# Fitting a minibinder to a SnoaL-like domain

An arginine on one of the target's strands hydrogen-bonds to the binder's backbone, beside a helix dotted with glycines and alanines. The target is a SnoaL-like domain-containing protein from Actinomycetes, and the binder is a 66-residue miniprotein. Every structure and binding effect here comes from computation, not measurement.

Target: MTQEELLAVANAYVECYNSDDLATMKTLMSEDVEVTHHNRGVHRIGRDIVFAGKEGAAAVIPDKHFRDRRRIVAFDDVVLIEHTWAATAKADMPGFAKAGESIELELCTVMTIQDGKIVKYDDYG

Starting binder: MSELLEKVKERVKEVFNITEEEALQYVVAFIYLKVAEGINSIDEFIEYVSKYSDEEVIKEAVEYIV

In silico complex, binder last:
Amino acid sequence: MTQEELLAVANAYVECYNSDDLATMKTLMSEDVEVTHHNRGVHRIGRDIVFAGKEGAAAVIPDKHFRDRRRIVAFDDVVLIEHTWAATAKADMPGFAKAGESIELELCTVMTIQDGKIVKYDDYG
Amino acid sequence: MSELLEKVKERVKEVFNITEEEALQYVVAFIYLKVAEGINSIDEFIEYVSKYSDEEVIKEAVEYIV
């Protein structure tokens, strides 16, 4: 894949994430996608498992979004993004946030992309 | 939210006499338990959370979704 094609997939994912377009977002991930949130010790394998979690997230953090992109780089089969993740908790989320709390994470998001689909999603922050 | 999740929310508000905000925690737990325990109906869900500590289940569910 060209750098332009890699960037297109990564940008489409962020756009779908921010608009809560789960149907389109699913088309951007492989069936056996591996997702790791390294600083929180979260690791999931499988598109169905990942997207069940995203439906649950929409219930309590419906305003979740990426913002303030500082960098995007494509190399080999990888896209790296430096950006902020933000949300406001609608209810207590034990171990994560209290109701009404604004949450911000400064993330480095790394997507491995093969055949036009995200096969591995890693974030650090 | 899906029609099913809205039904879960309204059902738990009624059964447990809780606020909408508190009910959202149970919606998250329902999503998690469908995957983790194979719970597929609202009645099964209510029975499950009535037997076990709902605080621990909700915490596990939050870890799952974030």

All swaps are in the binder. Each mutant is made from, and compared with, the best design so far, called the reference.

## The binder's chain ends and helix 4

Is binding enhanced by p.Glu21Gln + p.Val62Asp + p.Val66Glu?

Result: No, predicted binding is greatly diminished, and no reliable pose emerges. In the reference, Glu21 lies near the like-charged target Asp92, while Val62 and Val66 rest on target Met93 and Phe96. Putting acids against those hydrophobic residues may be costly, but no single swap can be blamed.

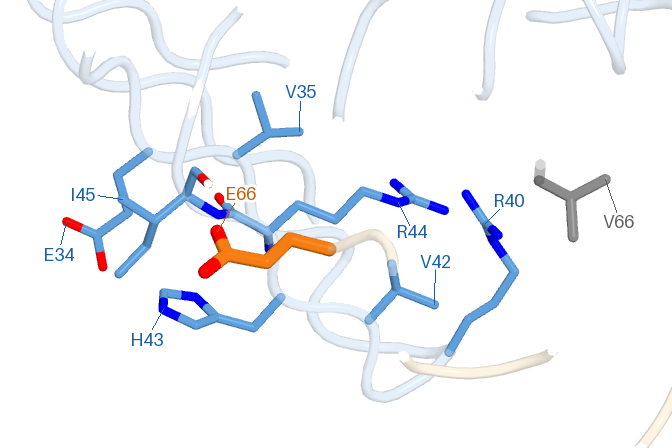
p.Val66Glu, laid onto the earlier pose near target Arg40, Val42 and Arg44, with the old side chain gray, the new one orange and target residues blue. Throughout, dashed lines are the polar contacts of just the one model drawn; the text counts only contacts that most of the models share.

Does p.Ser2Glu favour or disfavour binding?

Result: It strongly disfavours predicted binding, leaving the pose uncertain. Ser2, in the binder's opening loop, only grazes target Glu55. A glutamate could repel that acid, although so faint a contact hardly explains so large a loss.

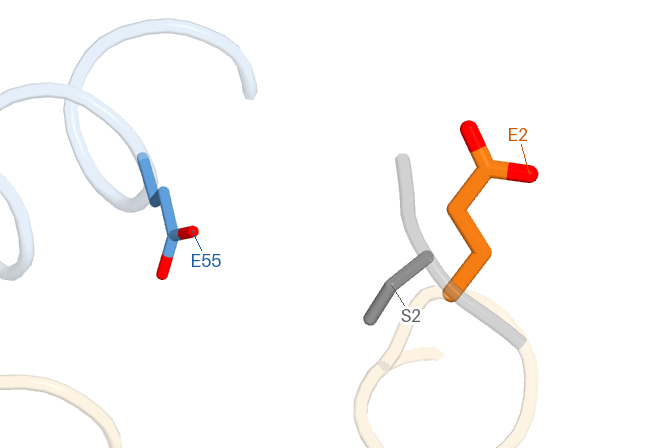
p.Ser2Glu beside target Glu55.

Would p.Val66Asp outcompete the reference?

Result: Yes, plausibly it would, by a wide predicted margin, and it becomes the reference. The terminal valine touches target Phe96 and hydrogen-bonds to target Arg40 through its backbone. The aspartate sits differently: it forms a salt bridge with target Lys54, hydrogen-bonds to target His37, and makes a backbone-to-backbone bond with target Gly53. A short acid seems to anchor the tail among these polar partners.

Elsewhere, binder Tyr32 gains target Arg44 and Ile49, and Val28 replaces Ile31 on target Gly56. Binder Met1 and Lys59 lose their packing on target Ala59 and Pro94.

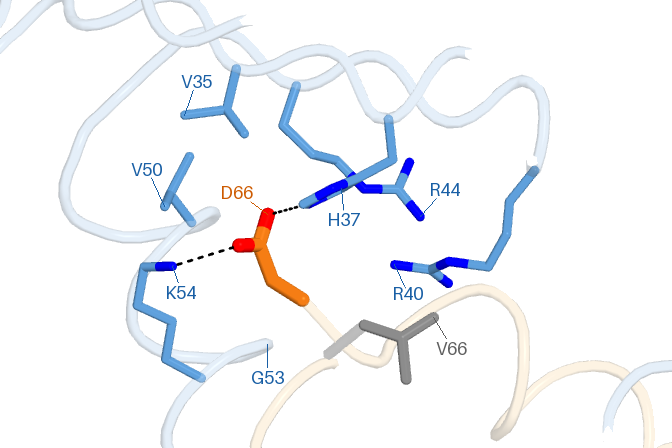
p.Val66Asp near target His37, Gly53 and Lys54, with the old binder laid onto the new pose.

After p.Ile58Ala, does binding go down?

Result: No, it is predicted to go up, and this swap is carried forward too. Both side chains at this helix 4 position rest on target Pro94, so the smaller one may let the helix settle more comfortably. Binder Val62 gains target Phe96, while Ile65 leaves target Val60 and Asp66 stops packing against target His37 but keeps its hydrogen bond.

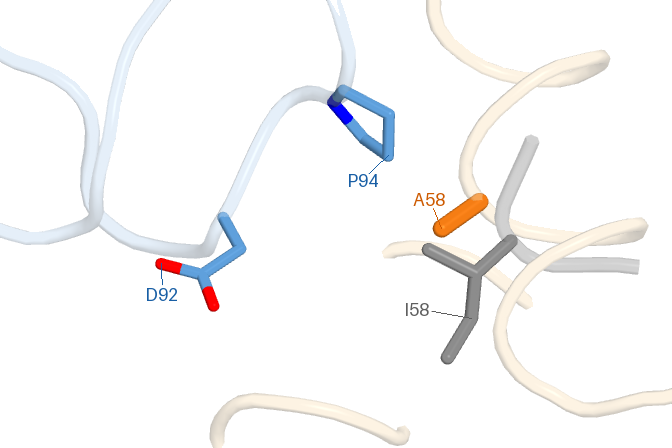
p.Ile58Ala beside target Asp92 and Pro94.

## Contacts with the target's loops and strands

Good or bad for binding: p.Leu24Glu?

Result: Very bad, the model predicts, with no dependable pose. Leu24, on helix 2, lies against target Lys90 and Ala91. A lysine might seem to invite an acid, but its stem is hydrocarbon, and the leucine probably supplies nonpolar packing that glutamate cannot.

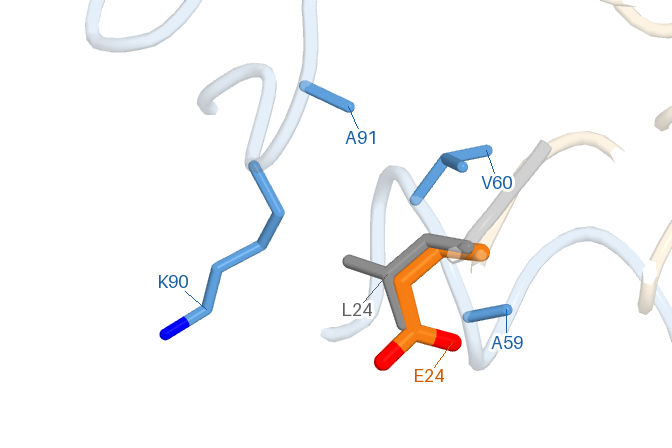
p.Leu24Glu among target Val60, Lys90 and Ala91.

Is binding enhanced by p.Ser41Asp + p.Ala58Glu + p.Glu63Gln?

Result: No, computed binding falls sharply, and the binder cannot be placed with confidence. Binder Ser41 has no lasting target contact, and Glu63 holds target Arg44 through its backbone, which glutamine could also do. Replacing the small Ala58 with a long acid against target Pro94 is a plausible culprit, though it is not tested alone.

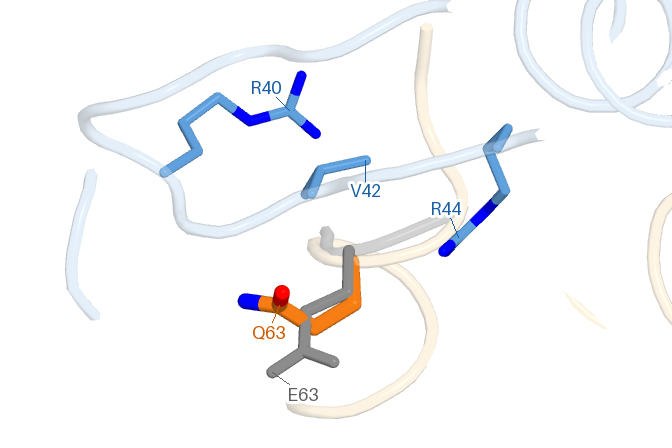
p.Glu63Gln near target Arg40, Val42 and Arg44.

Does p.Tyr32Val + p.Lys59Ile + p.Ile65Leu favour or disfavour binding?

Result: It heavily disfavours predicted binding and yields no trustworthy pose. Binder Tyr32 hydrogen-bonds to target Arg44 and leans on it and on target Ile49, whereas valine lacks both the reach and the hydroxyl. Binder Lys59 merely brushes target Pro94, and Ile65 fits against target Ala57 and Ile61. Losing the tyrosine or reshaping position 65 could each contribute.

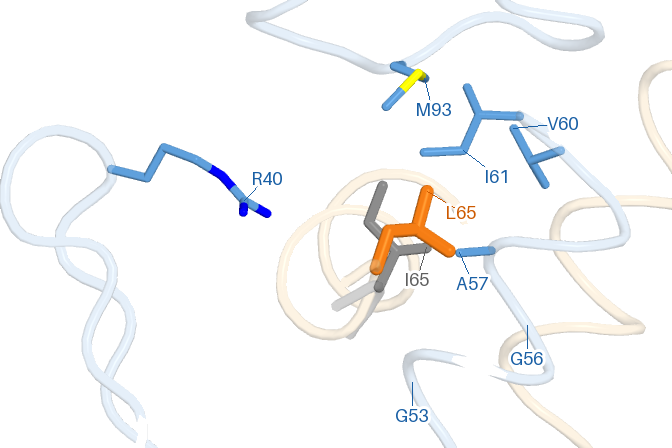
p.Ile65Leu among target Arg40, Ala57 and Ile61.

Would p.Ile65Ser outcompete the reference?

Result: No, it is expected to lose badly, and its pose is unresolved. Serine could keep the backbone bond from this tail position to target Arg40, but offers little surface to target Ala57 and Ile61. This lone swap suggests that the tail needs hydrophobic packing alongside its acid.

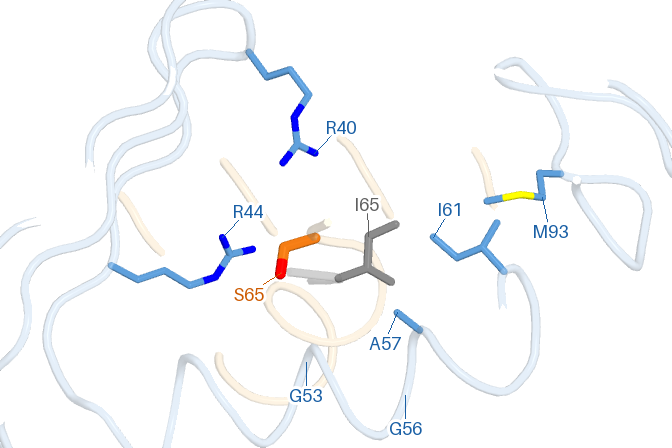
p.Ile65Ser near target Arg40, Ala57 and Ile61.

## The face of the target's helix

After p.Val28Leu, does binding go down?

Result: Yes, steeply in the prediction, and no convincing pose remains. Val28, on helix 2, sits against target Gly56 and Val60. Glycine lets a neighbouring helix come very close, so even the modest extra length of leucine may push the two apart.

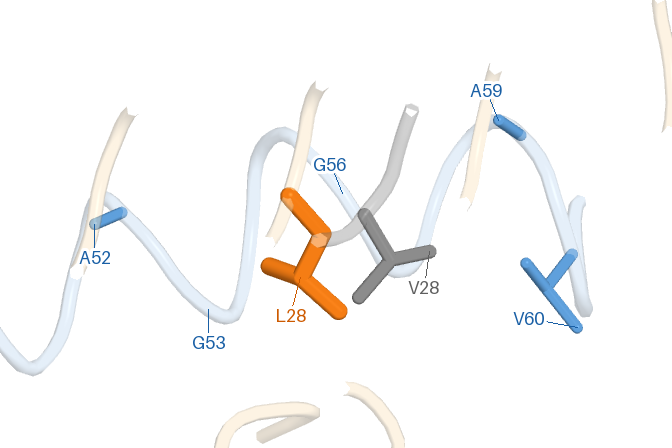
p.Val28Leu facing target Gly56 and Val60.

Good or bad for binding: p.Val28Tyr?

Result: Very bad by the computation, again without a credible pose. An aromatic ring needs much more room over target Gly56 and Val60 than valine does. Taken with leucine, this points to a size limit.

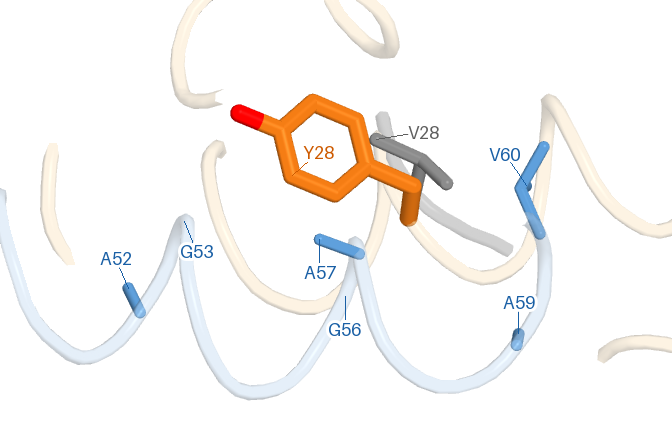
p.Val28Tyr facing target Gly56, Ala57 and Val60.

Is binding enhanced by p.Glu21Gln + p.Glu63Gln + p.Ile65Trp?

Result: No, predicted binding is much diminished. Binder Gln21 keeps target Ala91 and removes the like-charge pairing with target Asp92, while Gln63 keeps the backbone bond to target Arg44. Trp65 retains the isoleucine's partners and adds packing on target Arg40, Trp85, Met93 and Phe96. These contacts do not explain the loss, but they show that touching more of the target need not improve a design.

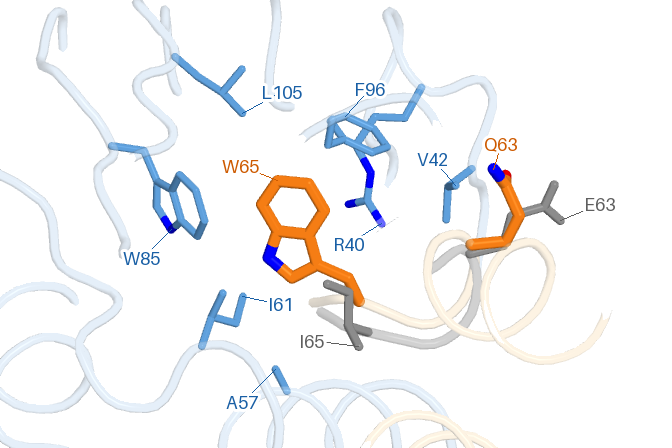
p.Ile65Trp and p.Glu63Gln near target Arg40, Ile61, Trp85 and Phe96.

Does p.Ile31Tyr + p.Tyr32Phe + p.Val35Met favour or disfavour binding?

Result: It markedly disfavours modelled binding, and the pose becomes doubtful. On helix 2, Ile31 covers target Ala52 and Glu55, and binder Val35 covers target Asp48, Ile49 and Ala52. Enlarging both may crowd the paired helices, while Phe32 lacks the hydroxyl to bond with target Arg44. These effects cannot be separated.

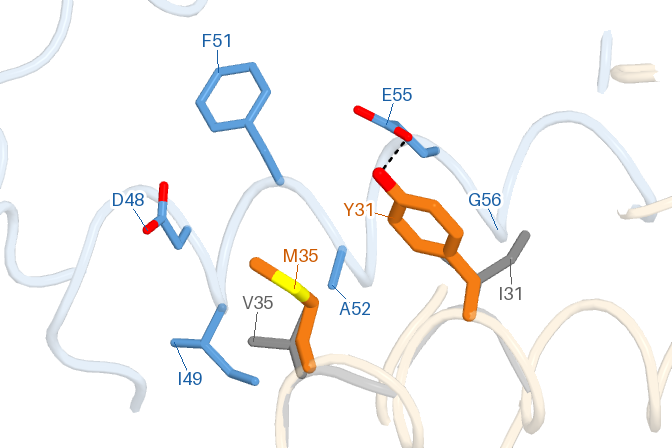
p.Val35Met and p.Ile31Tyr along target Asp48, Ile49, Ala52 and Glu55.

## Around the target's Asp92 and Pro94, and the tail

Would p.Glu6Lys + p.Gln25Asn + p.Glu60Met outcompete the reference?

Result: Yes, plausibly it would: predicted binding improves, and all three swaps enter the reference. Asn25, on helix 2, keeps the glutamine's hydrogen bond to the backbone of target Asp92 with a shorter side chain. Binder positions 6 and 60 make no persistent target contact before or after. Binder Glu21 gains target Ala99, and Val62 loses target Phe96. Reduced negative charge or a less flexible hydrogen bond might help, but the contacts give no clear cause.

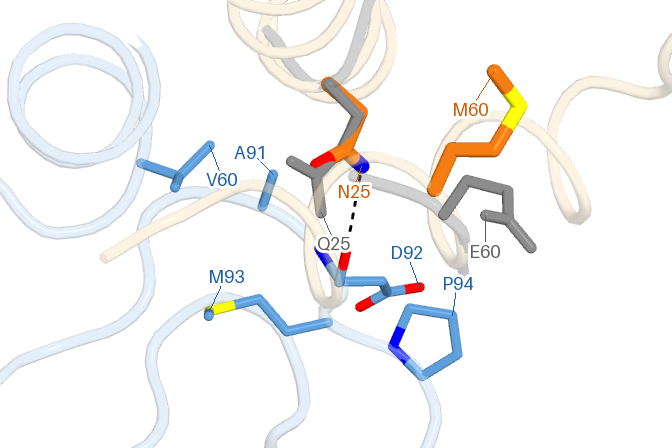
p.Gln25Asn and p.Glu60Met, shown with target Ala91, Asp92 and Pro94.

After p.Glu21Lys + p.Ala36Ile + p.Ala58Gly, does binding go down?

Result: Yes, the model has it going down. Binder Lys21 gives up target Ala91 but packs against target Asp92 and bonds to it backbone to backbone, without a salt bridge. Ile36, like the alanine, only skims target Ile49. Gly58 all but loses target Pro94 and may loosen helix 4, a possible but unisolated cause.

Binder Tyr32, Glu55 and Val62 gain target Ala52, Pro94 and Phe96 respectively, while binder Val35 loses target Asp48.

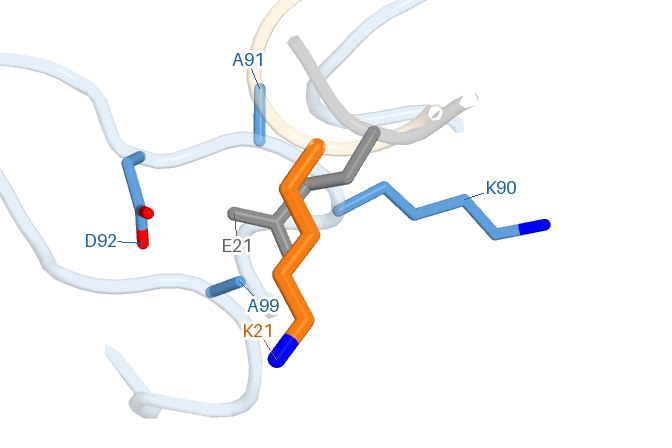
p.Glu21Lys near target Ala91, Asp92 and Ala99.

Good or bad for binding: p.Lys59Arg?

Result: Neither, as predicted binding stays about level, so the lysine remains. Both long, positive side chains lie from helix 4 against target Pro94, and arginine finds no new partner.

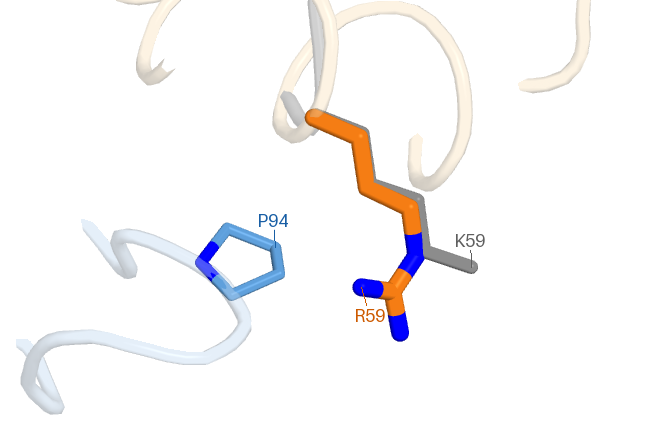
p.Lys59Arg beside target Pro94.

Is binding enhanced by p.Val28Ser + p.Glu55Ser + p.Asp66Asn?

Result: No, predicted binding is diminished. Binder Ser28 hydrogen-bonds to the backbone of target Gly56 but loses target Val60. Binder position 55 grazes target Pro94 either way. The neutral Asn66 gives up target His37, Gly53 and Lys54, salt bridge included, for a hydrogen bond to the backbone of target Val50.

Binder Val27, Ile31 and Tyr32 gain target Ala59, Gly56 and Ala52 respectively. The lost anchor and lost valine packing probably outweigh these gains, though their shares are unknown.

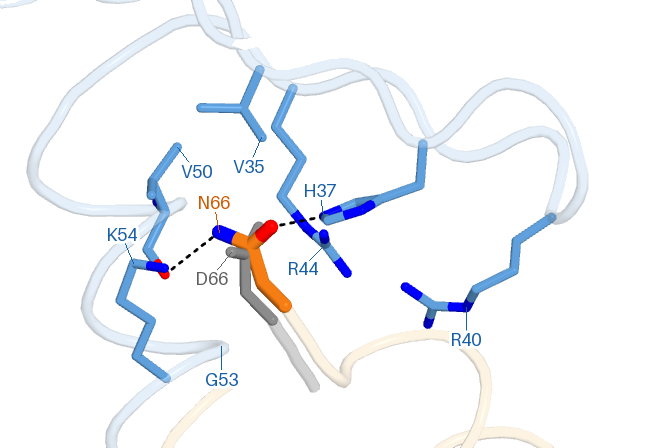
p.Asp66Asn among target His37, Val50, Gly53 and Lys54.

## What this target asks of a binder

The best design carries p.Glu6Lys + p.Gln25Asn + p.Ile58Ala + p.Glu60Met + p.Val66Asp. It is predicted to bind far better than the starting binder, with a confidently modelled interface.

Best design: MSELLKKVKERVKEVFNITEEEALNYVVAFIYLKVAEGINSIDEFIEYVSKYSDEEVAKMAVEYID

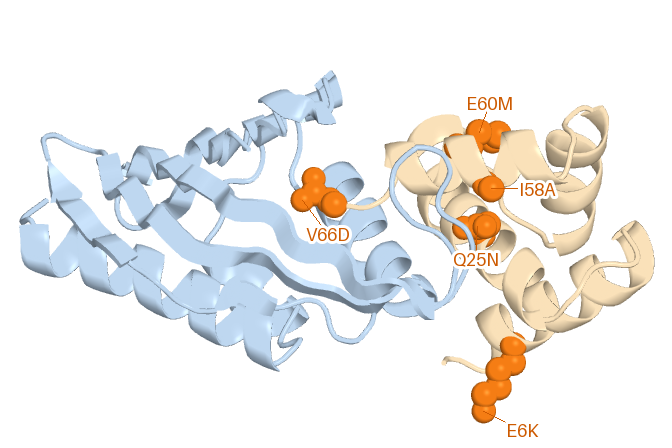
The whole final complex, with the target pale blue, the binder pale orange and side chains that differ from the start as orange spheres.

The predictions favour an aspartate at binder position 66, reaching target His37 and Lys54, next to Ile65 against target Ala57. On helix 2 they favour nonpolar Leu24 against target Lys90 and compact Val28 over target Gly56 and Val60. On helix 4, alanine at position 58 suits target Pro94 better than isoleucine, while lysine and arginine serve about equally at 59.

Binder Ile31, Tyr32 and Val35 complete the face against the target's helix, with the tyrosine also bonding to target Arg44, and Asn25 holds the backbone of target Asp92. These positions are changed only in combinations, so their preferences are less certain.

The predictions argue against glutamate at binder positions 2 and 24, extra bulk at 28, and serine at 65. Overall, they favour closely fitting hydrophobic side chains and a well-placed terminal acid over large residues that simply touch more of the target.